# A nanobody against an iron-molybdenum cofactor biosynthesis domain

The target is a dinitrogenase iron-molybdenum cofactor biosynthesis domain-containing protein from the FCB group of bacteria. The site covers one face of a helix, the loops at either end and the edge of a nearby strand.

Target sequence: MENKMEKVLYAVPAIGGKLSPHFGHSENFVIVETENNVITKQYSLDPPEHVPGAYPSFLAGKGVNFVIAGGMGQRAVDIFTQNGITVIIGADSIEPNILVKAHLDNLLETGNNSCDSEHHGHEGDHEHHHHN

Starting nanobody: QVQLVESGGGLVQAGASLRLSCAASGSALSSGRYLMGWYRQAPGKQRELVAAIFSERDSINYADSVKGRFTISRDRAKNMVYLQMNSLKPEDTAVYYCNFYSRPGGRPVLSWGQGTQVTVSS

Computed backbone of the complex, before any changes:
């Protein structure tokens, strides 16, 4: 089987060696590099000054493909998305390498959603909304 | 829920070998999809990865500091995970913790053992 050697970068905002529950209040970003679904390298980057849009632009400039975060404001999610970065929200505040390995092994998302081949009640959601 | 029991720690001379064992039990094991691994914590330091292995296949990662010296393995039938530690150095002195992580039904299950002390003297 022929595979391209493709490097994929994850960024995990961290505090105290674990994922920070709040994206904007991390001590550093733990960068985890992977190749062919194997973690190959891990290092930390100091965050830039905390101004609007600085973190997504900074990480996009480093070539980050994924961000794993606990909580993140919608504006930041939008900016990451505009920069082609996939954001994984709601992750547990645990060691970043556990989270990245869990994602590579499909523990964080697709195991629960993508394996459902049964017929779905697939409907548009009908809720009461308060428009702003 | 998962309970983890570590064993195999001790005091050894530099260059020696030890084998740690972790026995896992509990309902979350029935999902069949989980990570187990070993972490260590030296006094005054944060807990750090040593090795991790995925339940469904040999998807293994090691910390750089132990690569080539330590080997993680498992016995699926007994729900055991092992850490073979060769060429031990004083820097390997720490409490070693077994870890379990899974998200059955999208809900996280995270468990740590009580730890087993490994002390490597010069």
């Amino acid at each position: 089987m022929e595979n391209k050697m493709e490097k994929v970068l994850y960024a995990v905002p961290a505090i105290g060696g674990k994922l920070s529950p709040h994206f904007g209040h991390s001590e550093n970003f733990v960068i985890v590099e992977t190749e062919n679904n194997v973690i190959t390298k891990q290092y930390s980057l100091d965050p830039p000054e905390h101004v609007p849009g600085a973190y997504p632009s900074f990480l996009a400039g480093k070539g980050v493909n994924f961000v794993i975060a606990g909580g993140m404001g919608q504006r930041a999610v939008d900016i990451f998305t505009q920069n082609g970065i996939t954001v994984i929200i709601g992750a547990d505040s645990i060691e970043p390498n556990i989270l990245v390995k869990a994602h590579l092994d499909n523990l964080l998302e697709t195991g629960n959603n993508s394996c459902d081949s049964e017929h779905h009640g697939h409907e548009g959601d009908h809720e009461h909304h308060h428009h702003n | 829920q998962v309970q983890l029991v570590e064993s195999g720690g001790g005091l050894v001379q530099a260059g020696a070998s030890l084998r740690l064992s972790c026995a896992a039990s509990g309902s979350a094991l029935s999902s069949g999809r989980y990570l187990m691994g070993w972490y260590r914590q030296a006094p005054g330091k944060q807990r750090e990865l040593v090795a991790a292995i995925f339940s469904e296949r040999d998807s293994i990662n090691y910390a750089d500091s132990v690569k080539g010296r330590f080997t993680i393995s498992r016995d699926r039938a007994k729900n055991m995970v092992y850490l073979q530690m060769n060429s031990l150095k004083p820097e390997d002195t720490a409490v070693y913790y077994c870890n379990f992580y899974s998200r059955p039904g999208g809900r996280p299950v995270l468990s740590w053992g009580q730890g087993t002390q490994v002390t490597v003297s010069s």

Numbering runs sequentially along each chain rather than following an antibody scheme. All structures and effects here come from computer prediction, not measurement.

The target's helix presents N97, I98, K101, A102 and D105. Before it lie D92, I94 and E95, and after it N106, L107 and L108. The nanobody meets this surface with all three CDRs and part of its framework. Each mutant is compared with the parent, the best design so far, which is initially the starting nanobody.

## CDR2 and CDR3 around the helix

The first mutant combines I to T at position 60 with R to S at position 103, and its predicted affinity falls far below the parent's. In the parent, I60 of CDR2 only grazes target K101, while R103 of CDR3 forms a salt bridge with target D92 and rests against L108. Serine has neither arginine's charge nor its reach, which could explain the loss. However, the mutant has no reliable pose, and the two changes cannot be separated here.

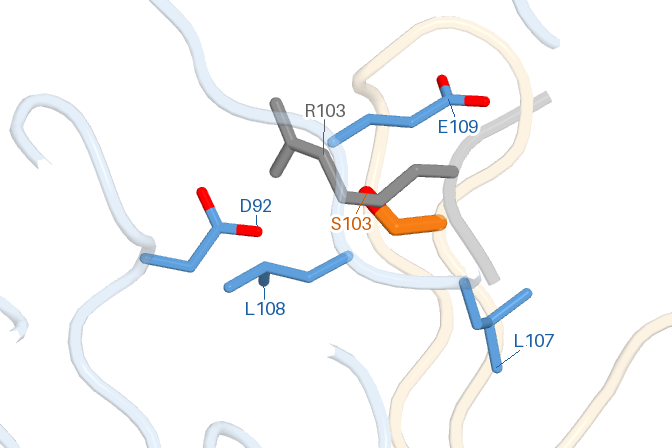
R to S at position 103 near target D92, L107, L108 and E109, with the old side chain gray, the new one orange and target residues blue. These views use one predicted model apiece and draw its polar contacts as dashes; the description keeps to bonds found in a majority of the models.

Introduced together, F to M at position 54 and Y to R at position 101 produce a large loss in predicted binding. The parent's F54, in CDR2, lies against target D105 and L107. Its Y101, in CDR3, hydrogen bonds to target D92 and packs among I94, I98, A102 and L108. Both aromatic rings give way to flexible chains, and the model no longer places the nanobody convincingly. Either change could be responsible.

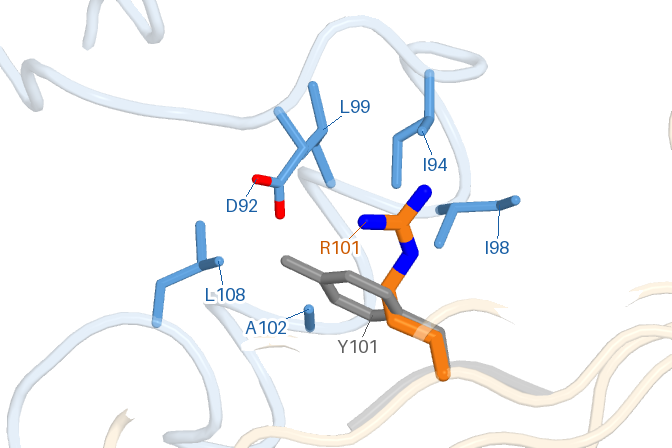
Y to R at position 101, laid onto the parent's pose, with target D92, I94, I98, L99, A102 and L108.

## The rims of CDR1 and CDR2

Once Y to W is made at position 34, the predicted interaction is strengthened, and this mutant becomes the parent. Both the old and new CDR1 side chains merely brush target L107, and the neighboring binder residue L35 actually loses its packing on L107. The contacts do not explain the gain.

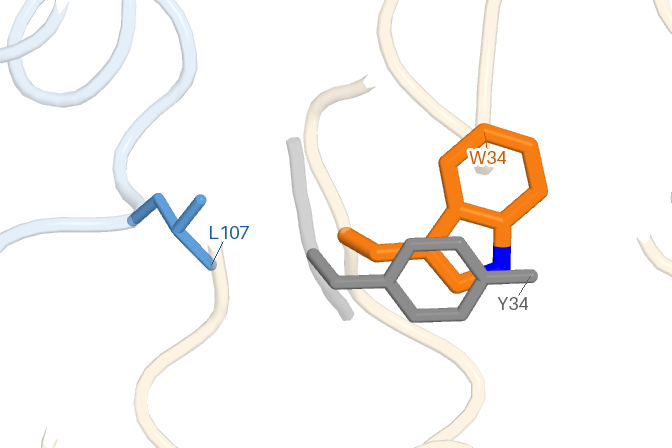
Y to W at position 34, beside target L107.

On its own, I to T at position 60 weakens predicted binding. Isoleucine lightly touches target V38 and K101, whereas threonine keeps only the touch on K101. A smaller, more polar residue may support this part of CDR2 less well. The loss is milder than in the first mutant, suggesting that removing R103 contributed there.

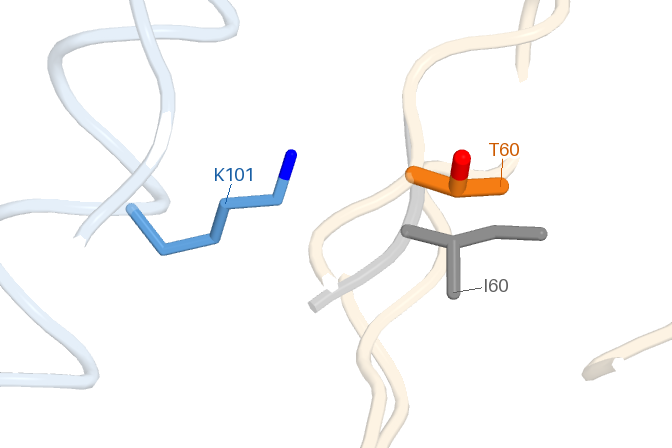
I to T at position 60, beside target K101.

## CDR3 and the surface around D92

When introduced into this binder, Y to I at position 101 severely impairs predicted binding. The tyrosine bonds to target D92 while covering I94, I98, A102 and L108, and the mutant has no dependable pose. Isoleucine is hydrophobic but short, branched and without a hydroxyl, so nonpolar character alone seems insufficient.

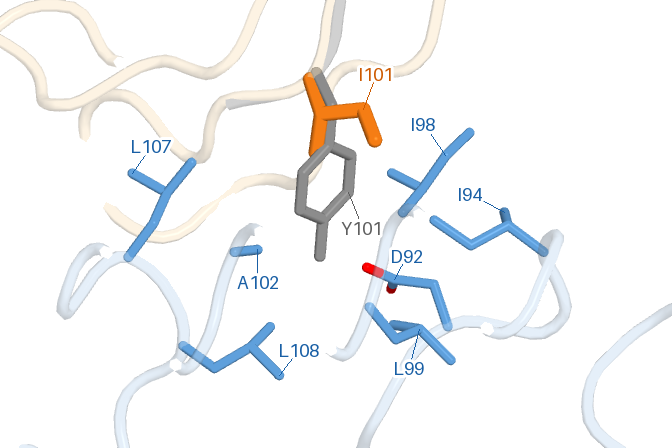
Y to I at position 101, laid onto the parent's pose, with target D92, I94, I98, L99, A102, L107 and L108.

With R to E at position 103, predicted affinity is greatly diminished. The model cannot settle on a complex, but the likely problem is that a carboxylate would face target D92 where arginine made a salt bridge. The arginine's packing on L108 may be missed too. Together with the earlier serine mutant, this suggests a need for a long, positive side chain.

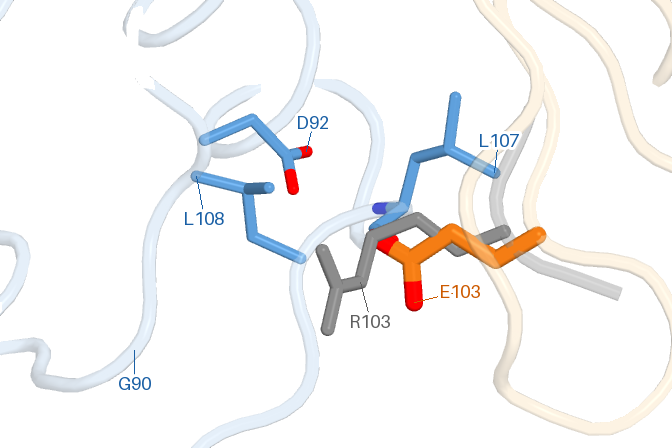
R to E at position 103, laid onto the parent's pose, with target G90, D92, L107 and L108.

Combining W back to Y at position 34 with S to G at position 102 produces a large predicted loss. In the parent, W34 and the CDR3 residue S102 each just skim target L107, and no trustworthy pose remains after the changes. Because the starting design docks with Y34, suspicion falls on the glycine. It might loosen the backbone between the binder's Y101 and R103, though the contacts cannot show that.

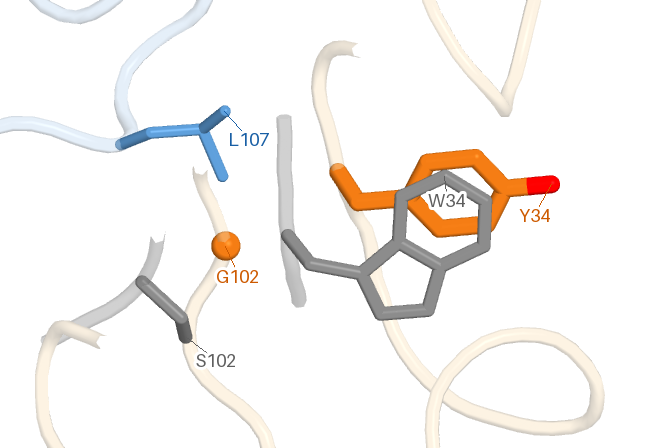
W to Y at position 34 and S to G at position 102, with target L107.

Once Y to R at position 101 is made by itself, the predicted interaction is badly undermined, leaving no credible pose. Arginine could in principle pair with target D92, but it would also bring a charge onto the nonpolar surface of I94, I98 and A102 that tyrosine covers. This change alone could account for the earlier double mutant's loss, so the effect of methionine at position 54 stays unknown.

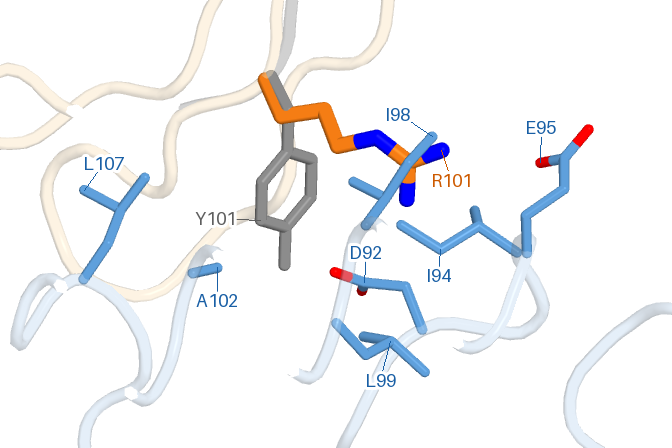
Y to R at position 101, laid onto the parent's pose, with target D92, I94, E95, I98, L99, A102 and L107.

Changing Y to M at position 101 sharply weakens predicted binding, and the placement is again uncertain. Methionine is longer and more adaptable than isoleucine, yet it offers neither a flat ring for the target's hydrophobic patch nor a hydroxyl for D92. Flexibility apparently does not make up for these.

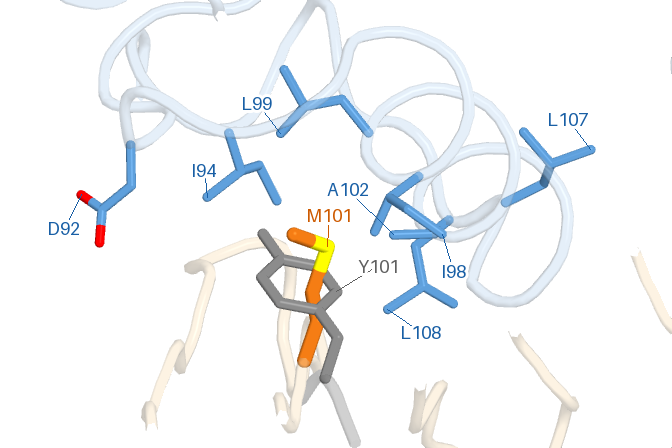
Y to M at position 101, with target D92, I94, I98, L99, A102, L107 and L108.

## CDR2 and CDR1 along the helix

Introducing F to Y at position 54 has essentially no effect on predicted binding, and the parent keeps phenylalanine. Tyrosine still packs on target D105 and adds a hydrogen bond to its backbone, but gives up the packing on L107. The polar gain and nonpolar loss may roughly cancel.

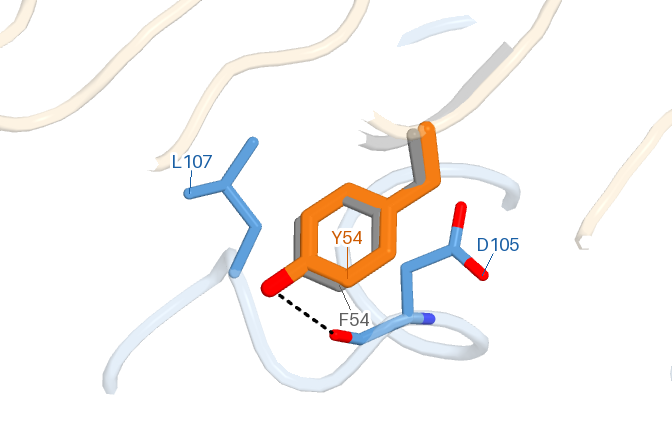
F to Y at position 54, with target D105 and L107.

With A to M at position 52, predicted affinity improves, and the methionine is carried into the new parent. Alanine, in CDR2, scarcely reaches target K101, whereas methionine packs against both N97 and K101. In the binder's framework, Y39 gains packing on target N97 while W112 loses it on I98. The longer side chain probably fills spare room against the helix, where even a lysine offers a hydrocarbon stem to pack on.

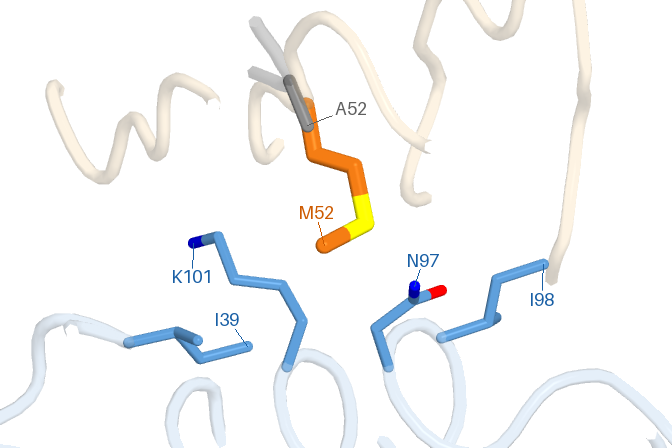
A to M at position 52, with target I39, N97, I98 and K101.

Changing R to K at position 33 produces no appreciable change in predicted binding, so arginine stays. This CDR1 arginine hydrogen bonds to the backbone of target N106, while lysine only brushes L107. That bond appears to contribute little, perhaps because water can readily replace it at the rim.

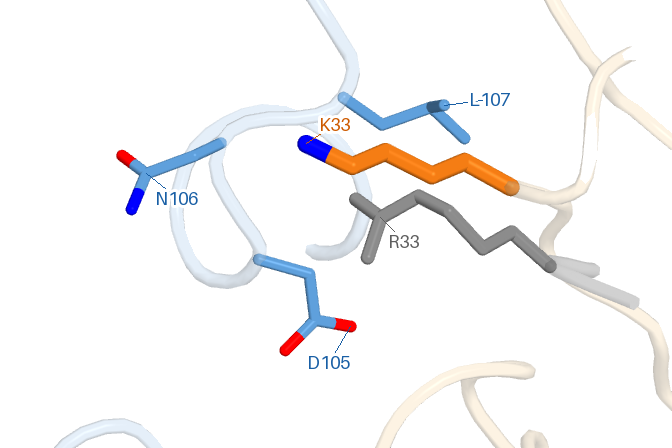
R to K at position 33, with target D105, N106 and L107.

Once R to D is made at position 33, the predicted interaction is preserved, and the parent again stands. Aspartate likewise trades the bond to target N106 for a glancing contact with L107. Even reversed charge is tolerated here, unlike at binder position 103, so an arginine's value seems to depend on what it meets.

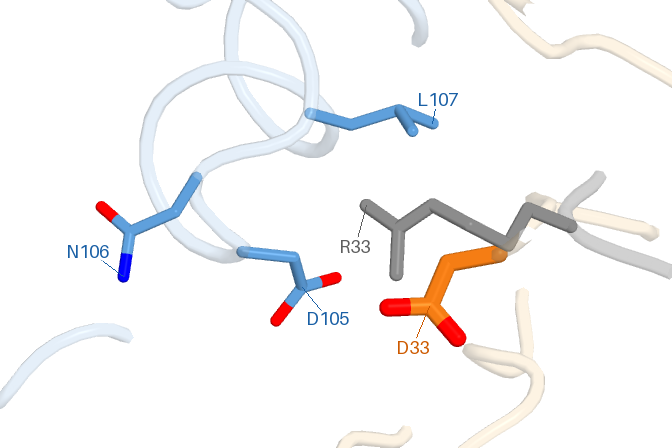
R to D at position 33, with target D105, N106 and L107.

## The I94 and D105 ends of the site

Changing Y to N at position 101 greatly weakens predicted binding, with no well-defined pose. In this parent, the tyrosine bonds to target D92 and packs on I94, I98, A102 and L107. Asparagine can donate a hydrogen bond, but is probably too short and polar to span that surface. Every replacement tried lacks tyrosine's pairing of a ring with a distant hydroxyl, though none shows which feature matters more.

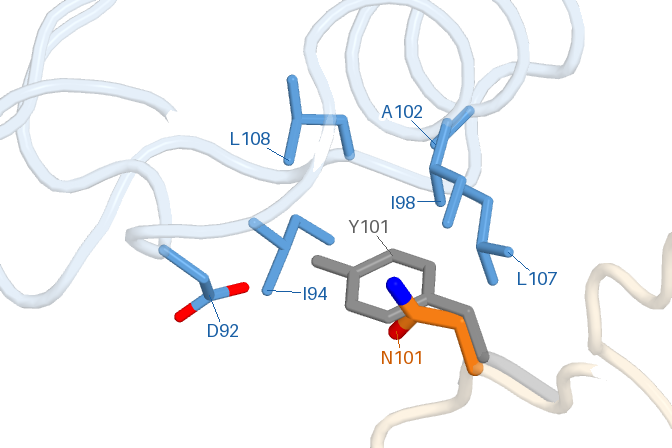
Y to N at position 101, laid onto the parent's pose, with target D92, I94, I98, A102, L107 and L108.

When introduced together, R to T at position 57 and L to V at position 110 improve predicted binding, and both are kept. In CDR2, R57 loses its salt bridge to target D105, and threonine makes no lasting contact. In CDR3, valine packs on target I94 as leucine did. Elsewhere, binder F54 gains packing on target L107, binder N61 on V38, and binder Y101 on D92. The smaller side chains may let the nanobody settle more closely, but neither change can be credited individually.

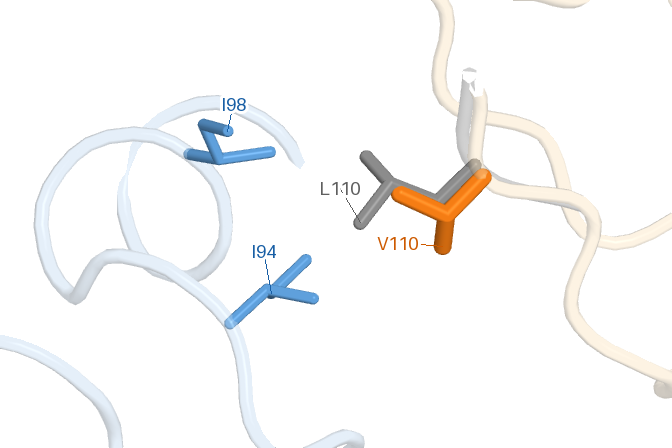
L to V at position 110, with target I94 and I98.

## What the target wants

The best design carries W34, M52, T57 and V110. It is predicted to bind far better than the starting nanobody, with a confidently modelled interface.

Final nanobody: QVQLVESGGGLVQAGASLRLSCAASGSALSSGRWLMGWYRQAPGKQRELVAMIFSETDSINYADSVKGRFTISRDRAKNMVYLQMNSLKPEDTAVYYCNFYSRPGGRPVVSWGQGTQVTVSS

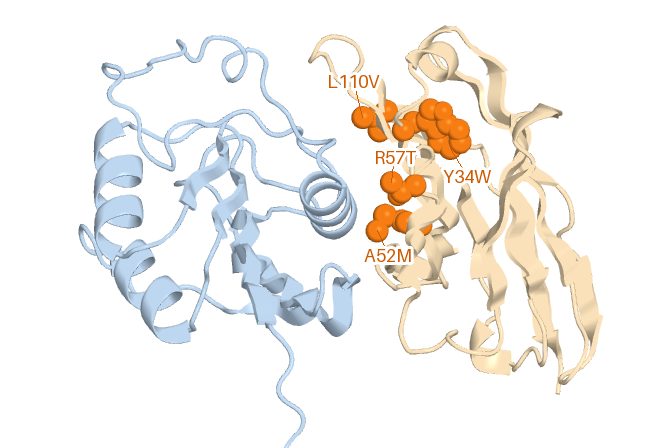
The final complex, with the target pale blue, the binder pale orange and side chains that differ from the start as orange spheres.

Above all, the predictions favor tyrosine at binder position 101, bonding to target D92 while covering the hydrophobic patch, and arginine at 103, pairing with the same aspartate. They also favor methionine over alanine at 52 against the helix, isoleucine over threonine at 60 and, for unclear reasons, tryptophan at 34. Position 54 accepts either phenylalanine or tyrosine, position 33 tolerates either charge, and threonine at 57 is favored together with valine at 110.

The binder's L35, Y39, L49, S59 and N61 also contact the helix in the model. Its R47 pairs with target E95, despite lying near the like charge of K18, and its P108 and W112 pack on the D92 end of the site. None of these was varied, so their importance is untested.

The predictions argue against aliphatic, charged or small polar replacements at binder position 101, an acid at 103 and probably glycine at 102. They favor preserving the CDR3 contacts around target D92 and filling space along the helix over keeping every polar bond at the rim.